The site on this intercellular adhesion molecule 3-like protein, from Pelecaniformes, poses a problem of mixed chemistry. Its strands and loops put aromatic and aliphatic side chains beside charged and polar ones. A binder has to cover the greasy parts without stripping water from polar groups it cannot then pair with.

Target sequence, possibly a single domain: RPVPCRVSISPQEPTVEFGTSLLLNCTSTCRNYSQLNWEVSTTKMGTRGPGWVSLNIPNVTDWSLKIHCFGIFGAQRDISTTILRAY

Starting antibody Fv: VH: QVHLVQSGSELKKPGASVKVSCKASGYTSDSNFIKWVRQAPGQGLEWMGWILPNDSVPAYAQGFTGRFVFSLDTSVDTAFLEISSLKTEDTGIYYCATNYDDDEDSVQSFFLSLGVWGRGTLVTVSS VL: QSVLTQPPSASGTPGQSVNISCSGSSSNDDFLFMYWYQQLPGTAPKLLIYRDDNRPSGVPDRFSGSKSDTSASLAISGLRSEDEADYYCATIDAKNFDTLFGGGTKLTVL

Here is the predicted structure of the unmutated complex.
């Protein structure tokens, strides 16, 4: 009986001062994923390790930015979505 | 420089089967994802689904869960689409597509776009 | 019925600008970003715009994409006869990652 795999974004409600940097993390409850990746409208850099992937947004110039993290676990897929808000 | 080379056109009668191949050439590490798109004559693009990397598990769009089978042979970097019990409405061009991510440090996926396309295989089903 | 609605045709003369609309998309959680594909007569589609407004290498900057809450648009400036093609918008279903194509717009350059 398979246990559902989940991904989650931290922080869940990211906010950042306009023009400054923010680091996001995405974690998976399972390690056997074929994909654990971010999806953002512009290409950003980050790092990855076992069960996690980070996203570095070094100069936030959008007042809001939709950010997805997704995982593919065989036939199962999971996605987490947040909106980065600048102030 | 990744290229997808598809097998030649096929002429079949209703009730027959067809197997279309899609061979990847060039760099192929994280690019086992092969996506299939159909285009009936004079019609638009229709998503069929994909076959997942590393576990060879197919994912089919609604409407393609019966007579359509995706498979991979990773020893020759080739994906296959098999259509059984062919019908005249299966007539169309069948494209394979993928998007390779060459950046080993990338944390974003480019596999959601259809950046590299084969030339298509025309399958004609005629009584 | 397609999730994305495009006009079935568009036209322009060389040197003009043309916009091709794509409606039914949104920035809500049901769909990811917008993509555009060009299909020249007798050829396979080609990725033209990805993730709303990004151009792949080799796509001229006279092609540009934009998106609002209710619609997306492909703009082609400095129209040329080789731009005569079918243009498809597409999005990604956020639940199953299927690509959802629009019905296509046939662009004629007069």
């Amino acid at each position: 009986r398979p246990v559902p795999c989940r991904v989650s974004i931290s922080p869940q409600e990211p906010t950042v001062e306009f023009g400054t940097s923010l680091l996001l993390n995405c974690t998976s409850t399972c390690r056997n994923y074929s994909q654990l990746n971010w999806e953002v409208s512009t290409t950003k850099m980050g790092t990855r390790g076992p069960g996690w992937v980070s996203l570095n947004i070094p100069n936030v110039t959008d007042w809001s930015l939709k950010i997805h993290c997704f995982g593919i676990f065989g036939a199962q897929r999971d996605i987490s979505t947040t909106i980065l808000r600048a102030y | 420089q990744v290229h997808l080379v598809q097998s030649g056109s096929e002429l079949k009668k209703p009730g027959a089967s067809v197997k279309v191949s899609c061979k990847a050439s060039g760099y192929t590490s994280d690019s086992n994802f092969i996506k299939w798109v159909r285009q009936a004559p004079g019609q638009g693009l229709e998503w069929m689904g994909w076959i997942l990397p590393n576990d060879s598990v197919p994912a089919y769009a609604q409407g393609f869960t019966g007579r359509f089978v995706f498979s991979l042979d990773t020893s020759v970097d080739t994906a296959f689409l098999e259509i059984s019990s062919l019908k005249t409405e299966d007539t169309g061009i069948y494209y394979c597509a993928t998007n390779y991510d060459d950046d080993e440090d990338s944390v974003q996926s480019f596999f959601l776009s259809l950046g590299v396309w084969g030339r298509g295989t025309l399958v004609t089903v005629s009584s | 019925q397609s999730v994305l609605t495009q006009p079935p045709s568009a036209s322009g003369t060389p040197g003009q600008s043309v916009n091709i609309s794509c409606s039914g998309s949104s920035s809500n959680d049901d769909f990811l970003f917008m993509y555009w594909y060009q299909q020249l007569p007798g050829t396979a589609p080609k990725l033209l715009i990805y993730r709303d407004d990004n151009r792949p290498s080799g796509v001229p900057d006279r092609f540009s994409g934009s998106k609002s809450d209710t619609s997306a648009s492909l703009a082609i400036s400095g129209l040329r006869s080789e731009d005569e093609a079918d243009y498809y918008c597409a999005t990604i279903d956020a639940k199953n990652f299927d690509t959802l194509f629009g019905g296509g717009t046939k662009l004629t350059v007069l």

All structures and outcomes here come from computation; none has been measured. Binder residues are marked HC (heavy chain) or LC (light chain) and numbered sequentially along each chain; unmarked residues belong to the target. Each mutant is built on and compared with the parent, the best design up to that point.

## Mutant 1

Q: HC Gln108, in CDR-H3, lies against Trp38 and hydrogen-bonds to the backbone of Val40 and Lys44. What does HC Gln108→Thr do?

A: It is predicted to be harmless, and the parent stays. The shorter threonine only grazes these residues, while LC Arg51 gains a salt bridge with Glu39. Either the glutamine's bonds are worth little or the new pairing offsets them.

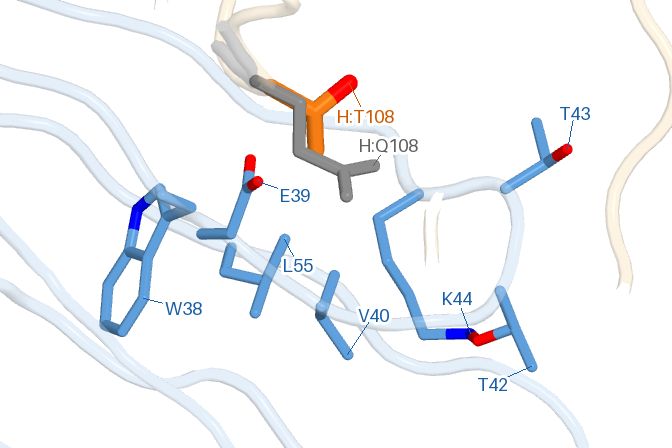
HC Gln108→Thr near Trp38, Val40 and Lys44, with the old side chain gray, the new one orange and target residues blue. The close-ups each come from a single predicted structure, whose polar contacts are dashed; the text goes by what most predictions agree on, which may be fewer bonds.

## Mutant 2

Q: HC Asn54 and HC Phe110 have no steady contact, HC Asp105 brushes Met45 and Gly46, and the LC Asn96 backbone bonds to Arg77. What follows from HC Asn54→Gln, HC Asp105→Ser, HC Phe110→His and LC Asn96→Thr?

A: A predicted gain, which makes this the parent. HC Gln54 skims Ser34 and Gln35, HC His110 skims Glu39 through Ser41, HC Ser105 sits free, and LC Thr96 keeps the backbone bond. HC Phe111 and LC Arg51 gain hydrogen bonds with Glu39, though HC Val107 leaves Trp38. Better pairing around Glu39 may explain the result, but no single mutation can be credited.

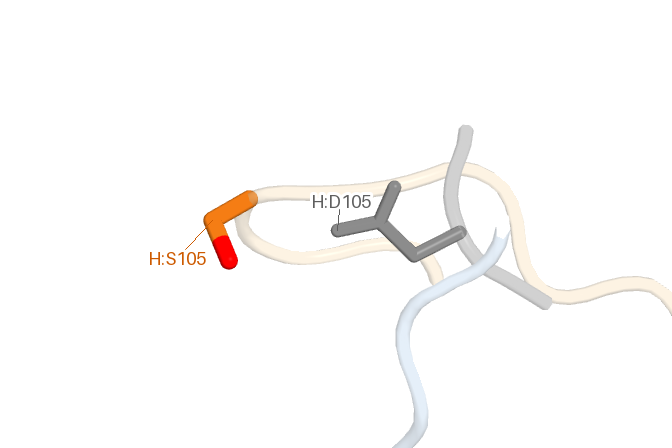
HC Asp105→Ser, with the old binder laid onto the new pose and no target residue close enough to draw.

## Mutant 3

Q: HC Gln54 grazes Ser34 and Gln35, HC Glu104 grazes Thr43, and HC Gln108 now rests on Thr43 and Lys44, bonding to the latter's backbone. How do HC Gln54→Asn, HC Glu104→Asp and HC Gln108→Thr fare together?

A: The combination is predicted to be harmful and is dropped. The first two positions lose contact, HC Thr108 moves against Trp38, and the pose shifts. CDR-H3 gains bonds to Trp38, Lys44 and Arg48, but HC Phe111 loses Asn37 and Glu39. Shortening three side chains at once may seat the loops less well.

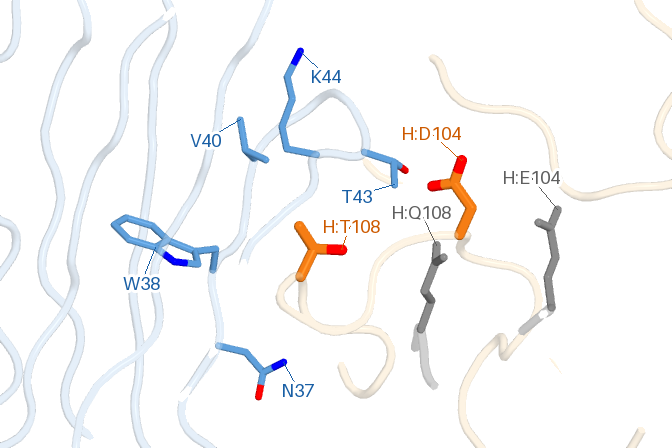
HC Gln108→Thr and HC Glu104→Asp near Trp38, Thr43 and Lys44, with the old binder laid onto the new pose.

## Mutant 4

Q: HC Ala59, in CDR-H2, sits just within reach of Arg77. What is the effect of HC Ala59→Glu?

A: It is predicted to be damaging, so alanine stays. The glutamate does form a salt bridge with Arg77. Taking water from two charged groups may cost more than their pairing returns.

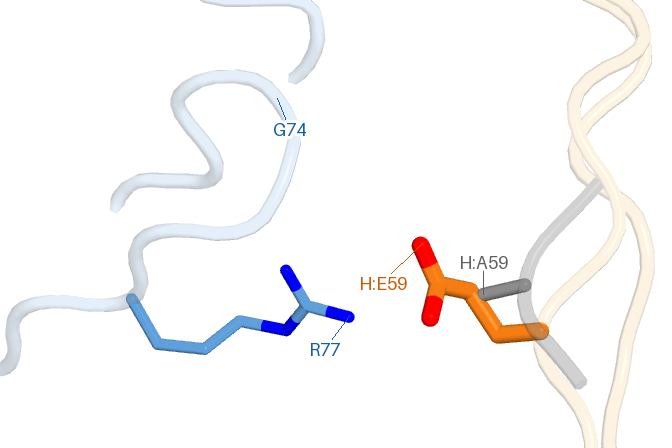
HC Ala59→Glu beside Gly74 and Arg77.

## Mutant 5

Q: LC Tyr35, in CDR-L1, hydrogen-bonds to Glu39 in the starting design but has no steady contact in this parent. What about LC Tyr35→Phe?

A: The result is a predicted loss, and tyrosine is kept. Phenylalanine makes no steady contact either, so the contacts leave this unexplained. Possibly even an intermittent hydroxyl partner matters to the Glu39 carboxylate.

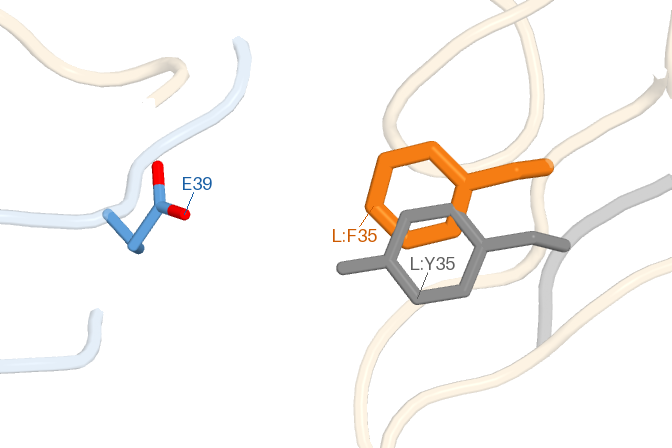
LC Tyr35→Phe near Glu39.

## Mutant 6

Q: HC Glu104 brushes Thr43, HC Gln108 contacts Thr43 and Lys44, and HC Leu112 just reaches Glu39. What comes of HC Glu104→Ser, HC Gln108→Thr and HC Leu112→Phe?

A: The set is predicted to be beneficial and becomes the parent. HC Ser104 makes no steady contact, HC Thr108 stays against Thr43 and Lys44, and HC Phe112 covers Glu39 and Phe70. HC Val107 regains its backbone pairing with Trp38, while some contacts at Gln35 and Asn37 go. The added aromatic packing is a plausible cause, though it is not isolated.

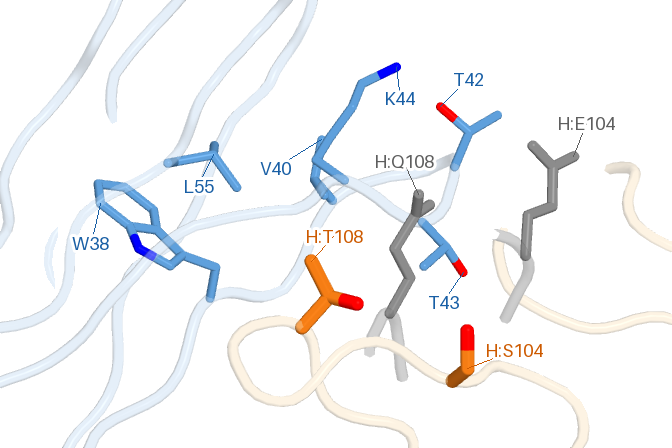
HC Gln108→Thr and HC Glu104→Ser near Trp38, Thr43 and Lys44.

## Mutant 7

Q: The HC Ser106 backbone bonds to Arg48, LC Leu32 lies on His68 and Ile79, and LC Phe97 spans Phe70, Ile72, Arg77 and Ile79. How does the design respond to HC Ser106→Thr, LC Leu32→Pro and LC Phe97→Tyr?

A: With a large predicted loss; all three are discarded. HC Thr106 keeps its bond. LC Pro32 gives up Ile79 and LC Tyr97 gives up Phe70 and Ile72, although they gain backbone bonds to Lys66 and Arg77, respectively. New polar contacts apparently fail to replace the hydrophobic cover.

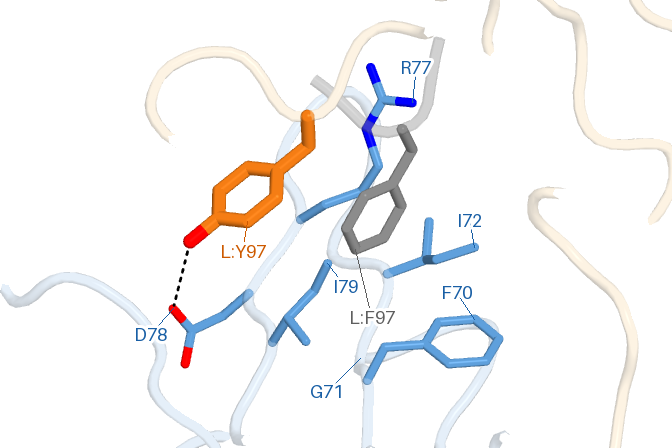
LC Phe97→Tyr among Phe70, Ile72, Arg77 and Ile79.

## Mutant 8

Q: HC Asp30 skims Gln35, HC Leu52 skims Ser34 and Ile72, HC Asp103 bonds to Thr43, and LC Phe97 covers the patch around Phe70. What happens with HC Asp30→Glu, HC Leu52→Asp, HC Asp103→Ser and LC Phe97→Leu?

A: Together they are predicted to be neutral, leaving the parent in place. HC Glu30 stays peripheral, HC Asp52 bonds to Ser34, and HC Ser103 lets go of Thr43. LC Leu97 holds Phe70 and Arg77 but neither isoleucine. A smaller nonpolar group may suffice there, or gains and losses may cancel.

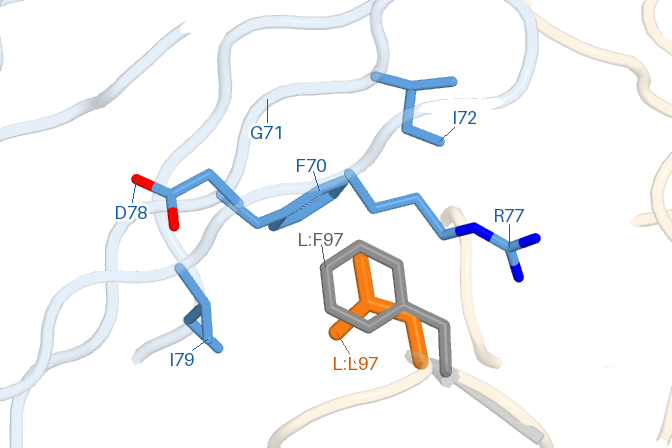
LC Phe97→Leu facing Phe70, Ile72, Arg77 and Ile79.

## Mutant 9

Q: HC Gln54, in CDR-H2, has only a glancing contact with Ser34. What does HC Gln54→Asn do alone?

A: This reversion is predicted to be tolerated, but is not carried forward. Asparagine makes no steady contact, suggesting that the glutamine contributes little in this parent.

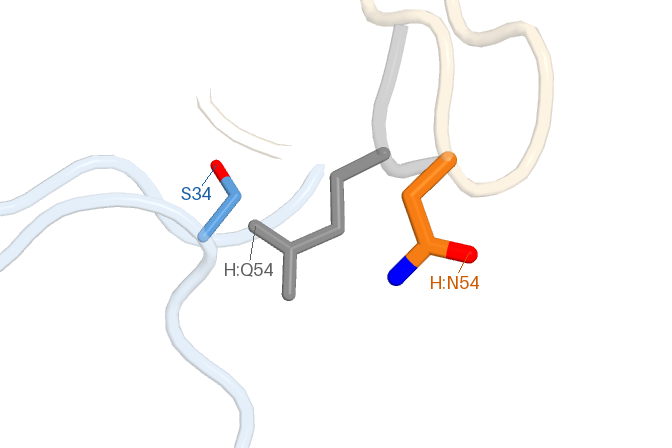
HC Gln54→Asn near Ser34.

## Mutant 10

Q: HC Asp55 grazes Ser34 and Gly74, and LC Lys95 grazes Arg77. HC Ser106 bonds to Arg48, and LC Asn54 to the Ser41 backbone. What do HC Asp55→Ala, HC Ser106→Tyr, LC Asn54→Leu and LC Lys95→Glu bring?

A: They are predicted to be deleterious and are set aside. HC Tyr106 and LC Leu54 lose their hydrogen bonds, HC Ala55 has no steady contact, and LC Glu95 forms no salt bridge with Arg77. The lost bonds are likely culprits; leucine's side chain has nothing to offer a polar backbone.

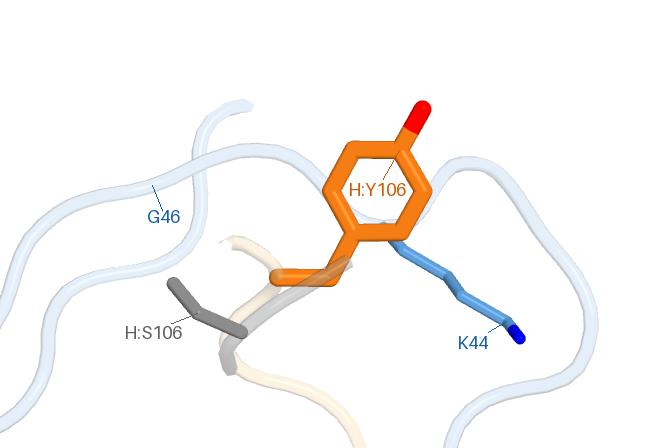
HC Ser106→Tyr near Lys44 and Gly46.

## Mutant 11

Q: HC Leu52 lightly contacts Ser34 and Ile72. How does HC Leu52→Phe compare?

A: No real change is predicted, and leucine remains. The ring settles against Ser34, a small polar residue that probably offers little hydrophobic surface to bury.

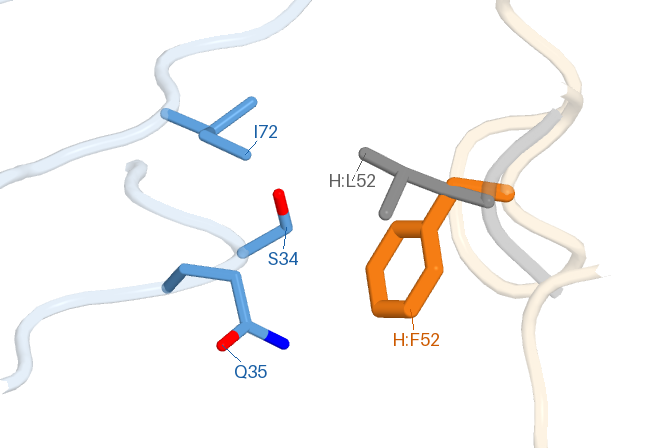
HC Leu52→Phe near Ser34, Gln35 and Ile72.

## Mutant 12

Q: HC Phe33, in CDR-H1, leans on Gln35. What is the outcome of HC Phe33→Val?

A: It is predicted to be advantageous, giving a new parent. Valine has no steady target contact, so no new interaction explains this. Removing the ring may relieve crowding or leave the Gln35 amide better hydrated.

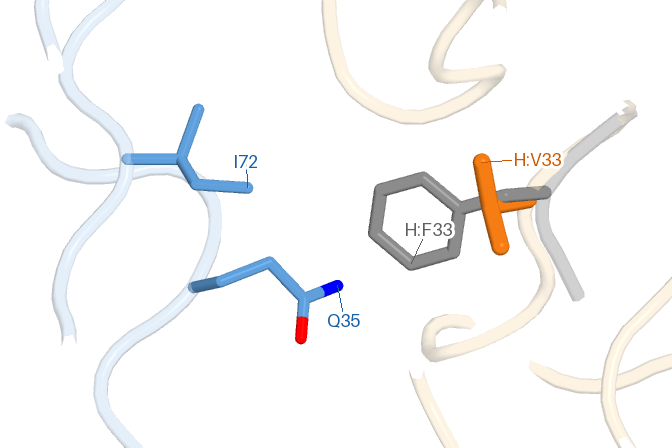
HC Phe33→Val near Gln35 and Ile72.

## Mutant 13

Q: HC Ser31 brushes Gln35, HC Asp102 brushes Thr43, HC Ser106 bonds to Arg48, and LC Leu32 meets His68 and Ile79. What results from HC Ser31→Thr, HC Asp102→Asn, HC Ser106→Lys and LC Leu32→Phe?

A: A predicted loss, so the parent stands. HC Asn102 loses its contact, while the other three keep theirs. HC Thr108 and LC Arg51 lose hydrogen bonds to Lys44 and Thr43, though HC Asp103 gains one to Thr43. Adding positive charge and removing negative charge near Lys44 and Arg48 may be unfavorable.

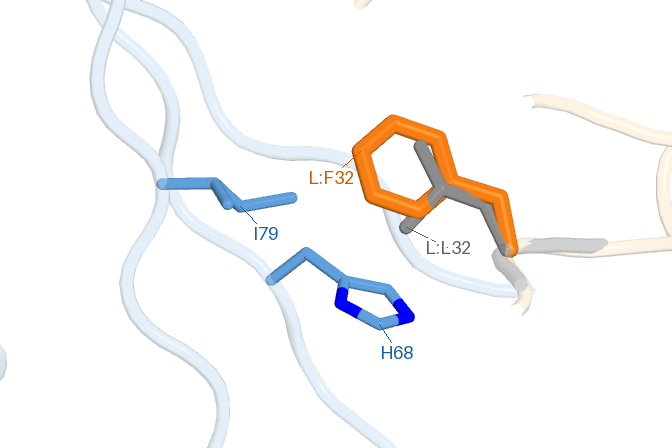
LC Leu32→Phe beside His68 and Ile79.

## Mutant 14

Q: HC Ser106 bonds to Arg48, HC Phe112 covers Glu39 and Phe70, LC Phe33 lies along Glu39 through Ser41 and His68, and LC Phe97 sits over Phe70, Ile72, Arg77 and Ile79. What about HC Ser106→Arg, HC Phe112→Leu, LC Phe33→Trp and LC Phe97→Tyr?

A: This mutant is predicted to be severely damaging and is rejected. HC Arg106 keeps the backbone bond, but HC Leu112 loses Phe70. LC Trp33 bonds to Glu39 as LC Tyr35 lets go of it. LC Tyr97 bonds to the Gly71 and Asp78 backbones and leaves Ile79. Thinner hydrophobic packing again seems to outweigh new hydrogen bonds, although the blame cannot be divided.

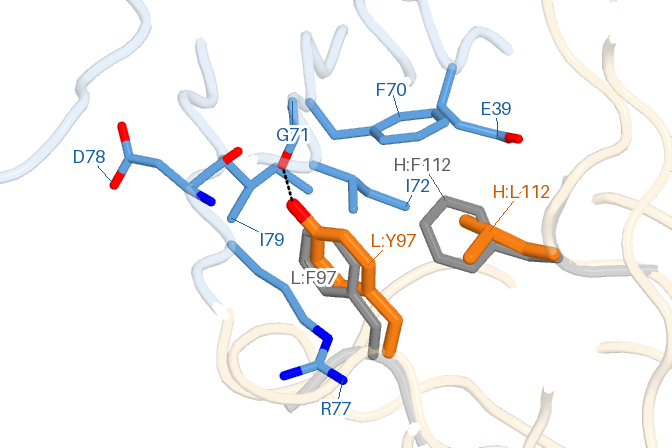
LC Phe97→Tyr and HC Phe112→Leu around Glu39, Phe70, Ile72 and Ile79.

## Mutant 15

Q: HC Ser31, in CDR-H1, only skims Gln35. Does HC Ser31→Met matter?

A: It is predicted to be harmless, and serine stays. Methionine finds no steady partner, so this position probably lies outside the working interface.

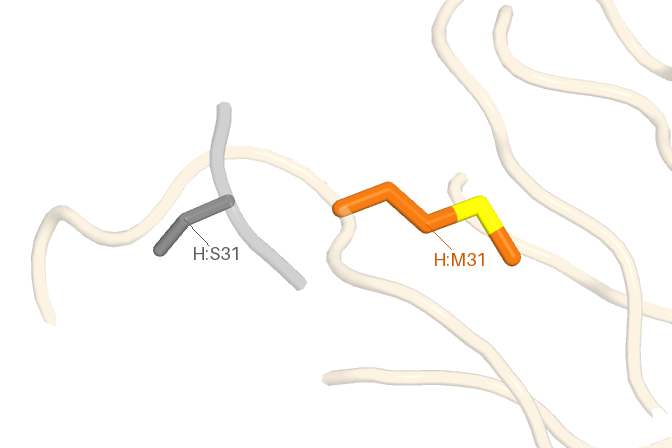
HC Ser31→Met, with the old binder laid onto the new pose and no target residue near enough to draw.

## Mutant 16

Q: HC Ser109, in CDR-H3, nestles against Asn37 and Phe70 and pairs backbones with Trp38. How does HC Ser109→Asn fare?

A: The mutation is predicted to be neutral and is not adopted. Asparagine keeps Asn37 and bonds to Gln35, but loses Phe70 and the Trp38 pairing. The exchange appears roughly even.

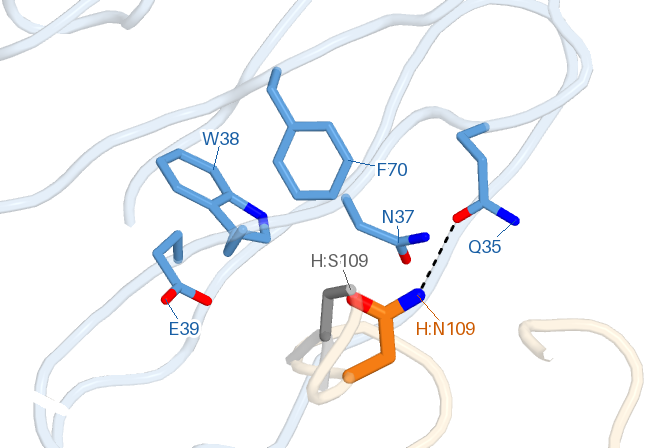
HC Ser109→Asn among Gln35, Asn37, Trp38 and Phe70.

## What the predictions favor

The best design is mutant 12, which also carries the mutations of mutants 2 and 6. It is predicted to be far better than the start, with a confidently modelled interface.

Final design: VH: QVHLVQSGSELKKPGASVKVSCKASGYTSDSNVIKWVRQAPGQGLEWMGWILPQDSVPAYAQGFTGRFVFSLDTSVDTAFLEISSLKTEDTGIYYCATNYDDDSSSVTSHFFSLGVWGRGTLVTVSS VL: QSVLTQPPSASGTPGQSVNISCSGSSSNDDFLFMYWYQQLPGTAPKLLIYRDDNRPSGVPDRFSGSKSDTSASLAISGLRSEDEADYYCATIDAKTFDTLFGGGTKLTVL

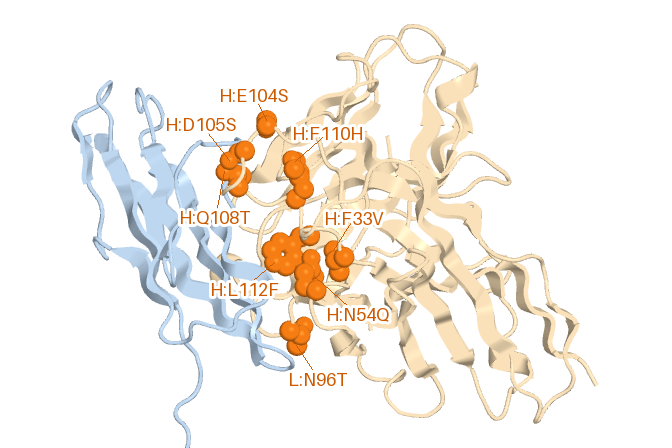
The whole final complex, target pale blue and binder pale orange, with side chains that differ from the start as orange spheres.

The predictions favor nonpolar cover over Phe70, Ile72 and Ile79, supplied by phenylalanines at HC 111, HC 112 and LC 97, with HC Trp50 and LC Leu32 alongside. From Trp38 to Arg48, they favor compact CDR-H3 residues that hydrogen-bond largely through the backbone: HC Ser105, HC Ser106, HC Val107, HC Thr108 and HC Ser109. Around Glu39 through Thr43, they favor hydrogen-bond donors at LC Tyr35, LC Arg51 and LC Asn54, beside the ring of LC Phe33. At HC 33, valine is preferred to phenylalanine, while HC 31, HC 52 and HC 54 allow some latitude.

Avoid glutamate at HC 59, despite its salt bridge, and keep the hydroxyl of LC Tyr35. Be wary of tyrosine at LC 97, present in both large predicted losses, and of anything larger than serine at HC 106, though neither is tested alone.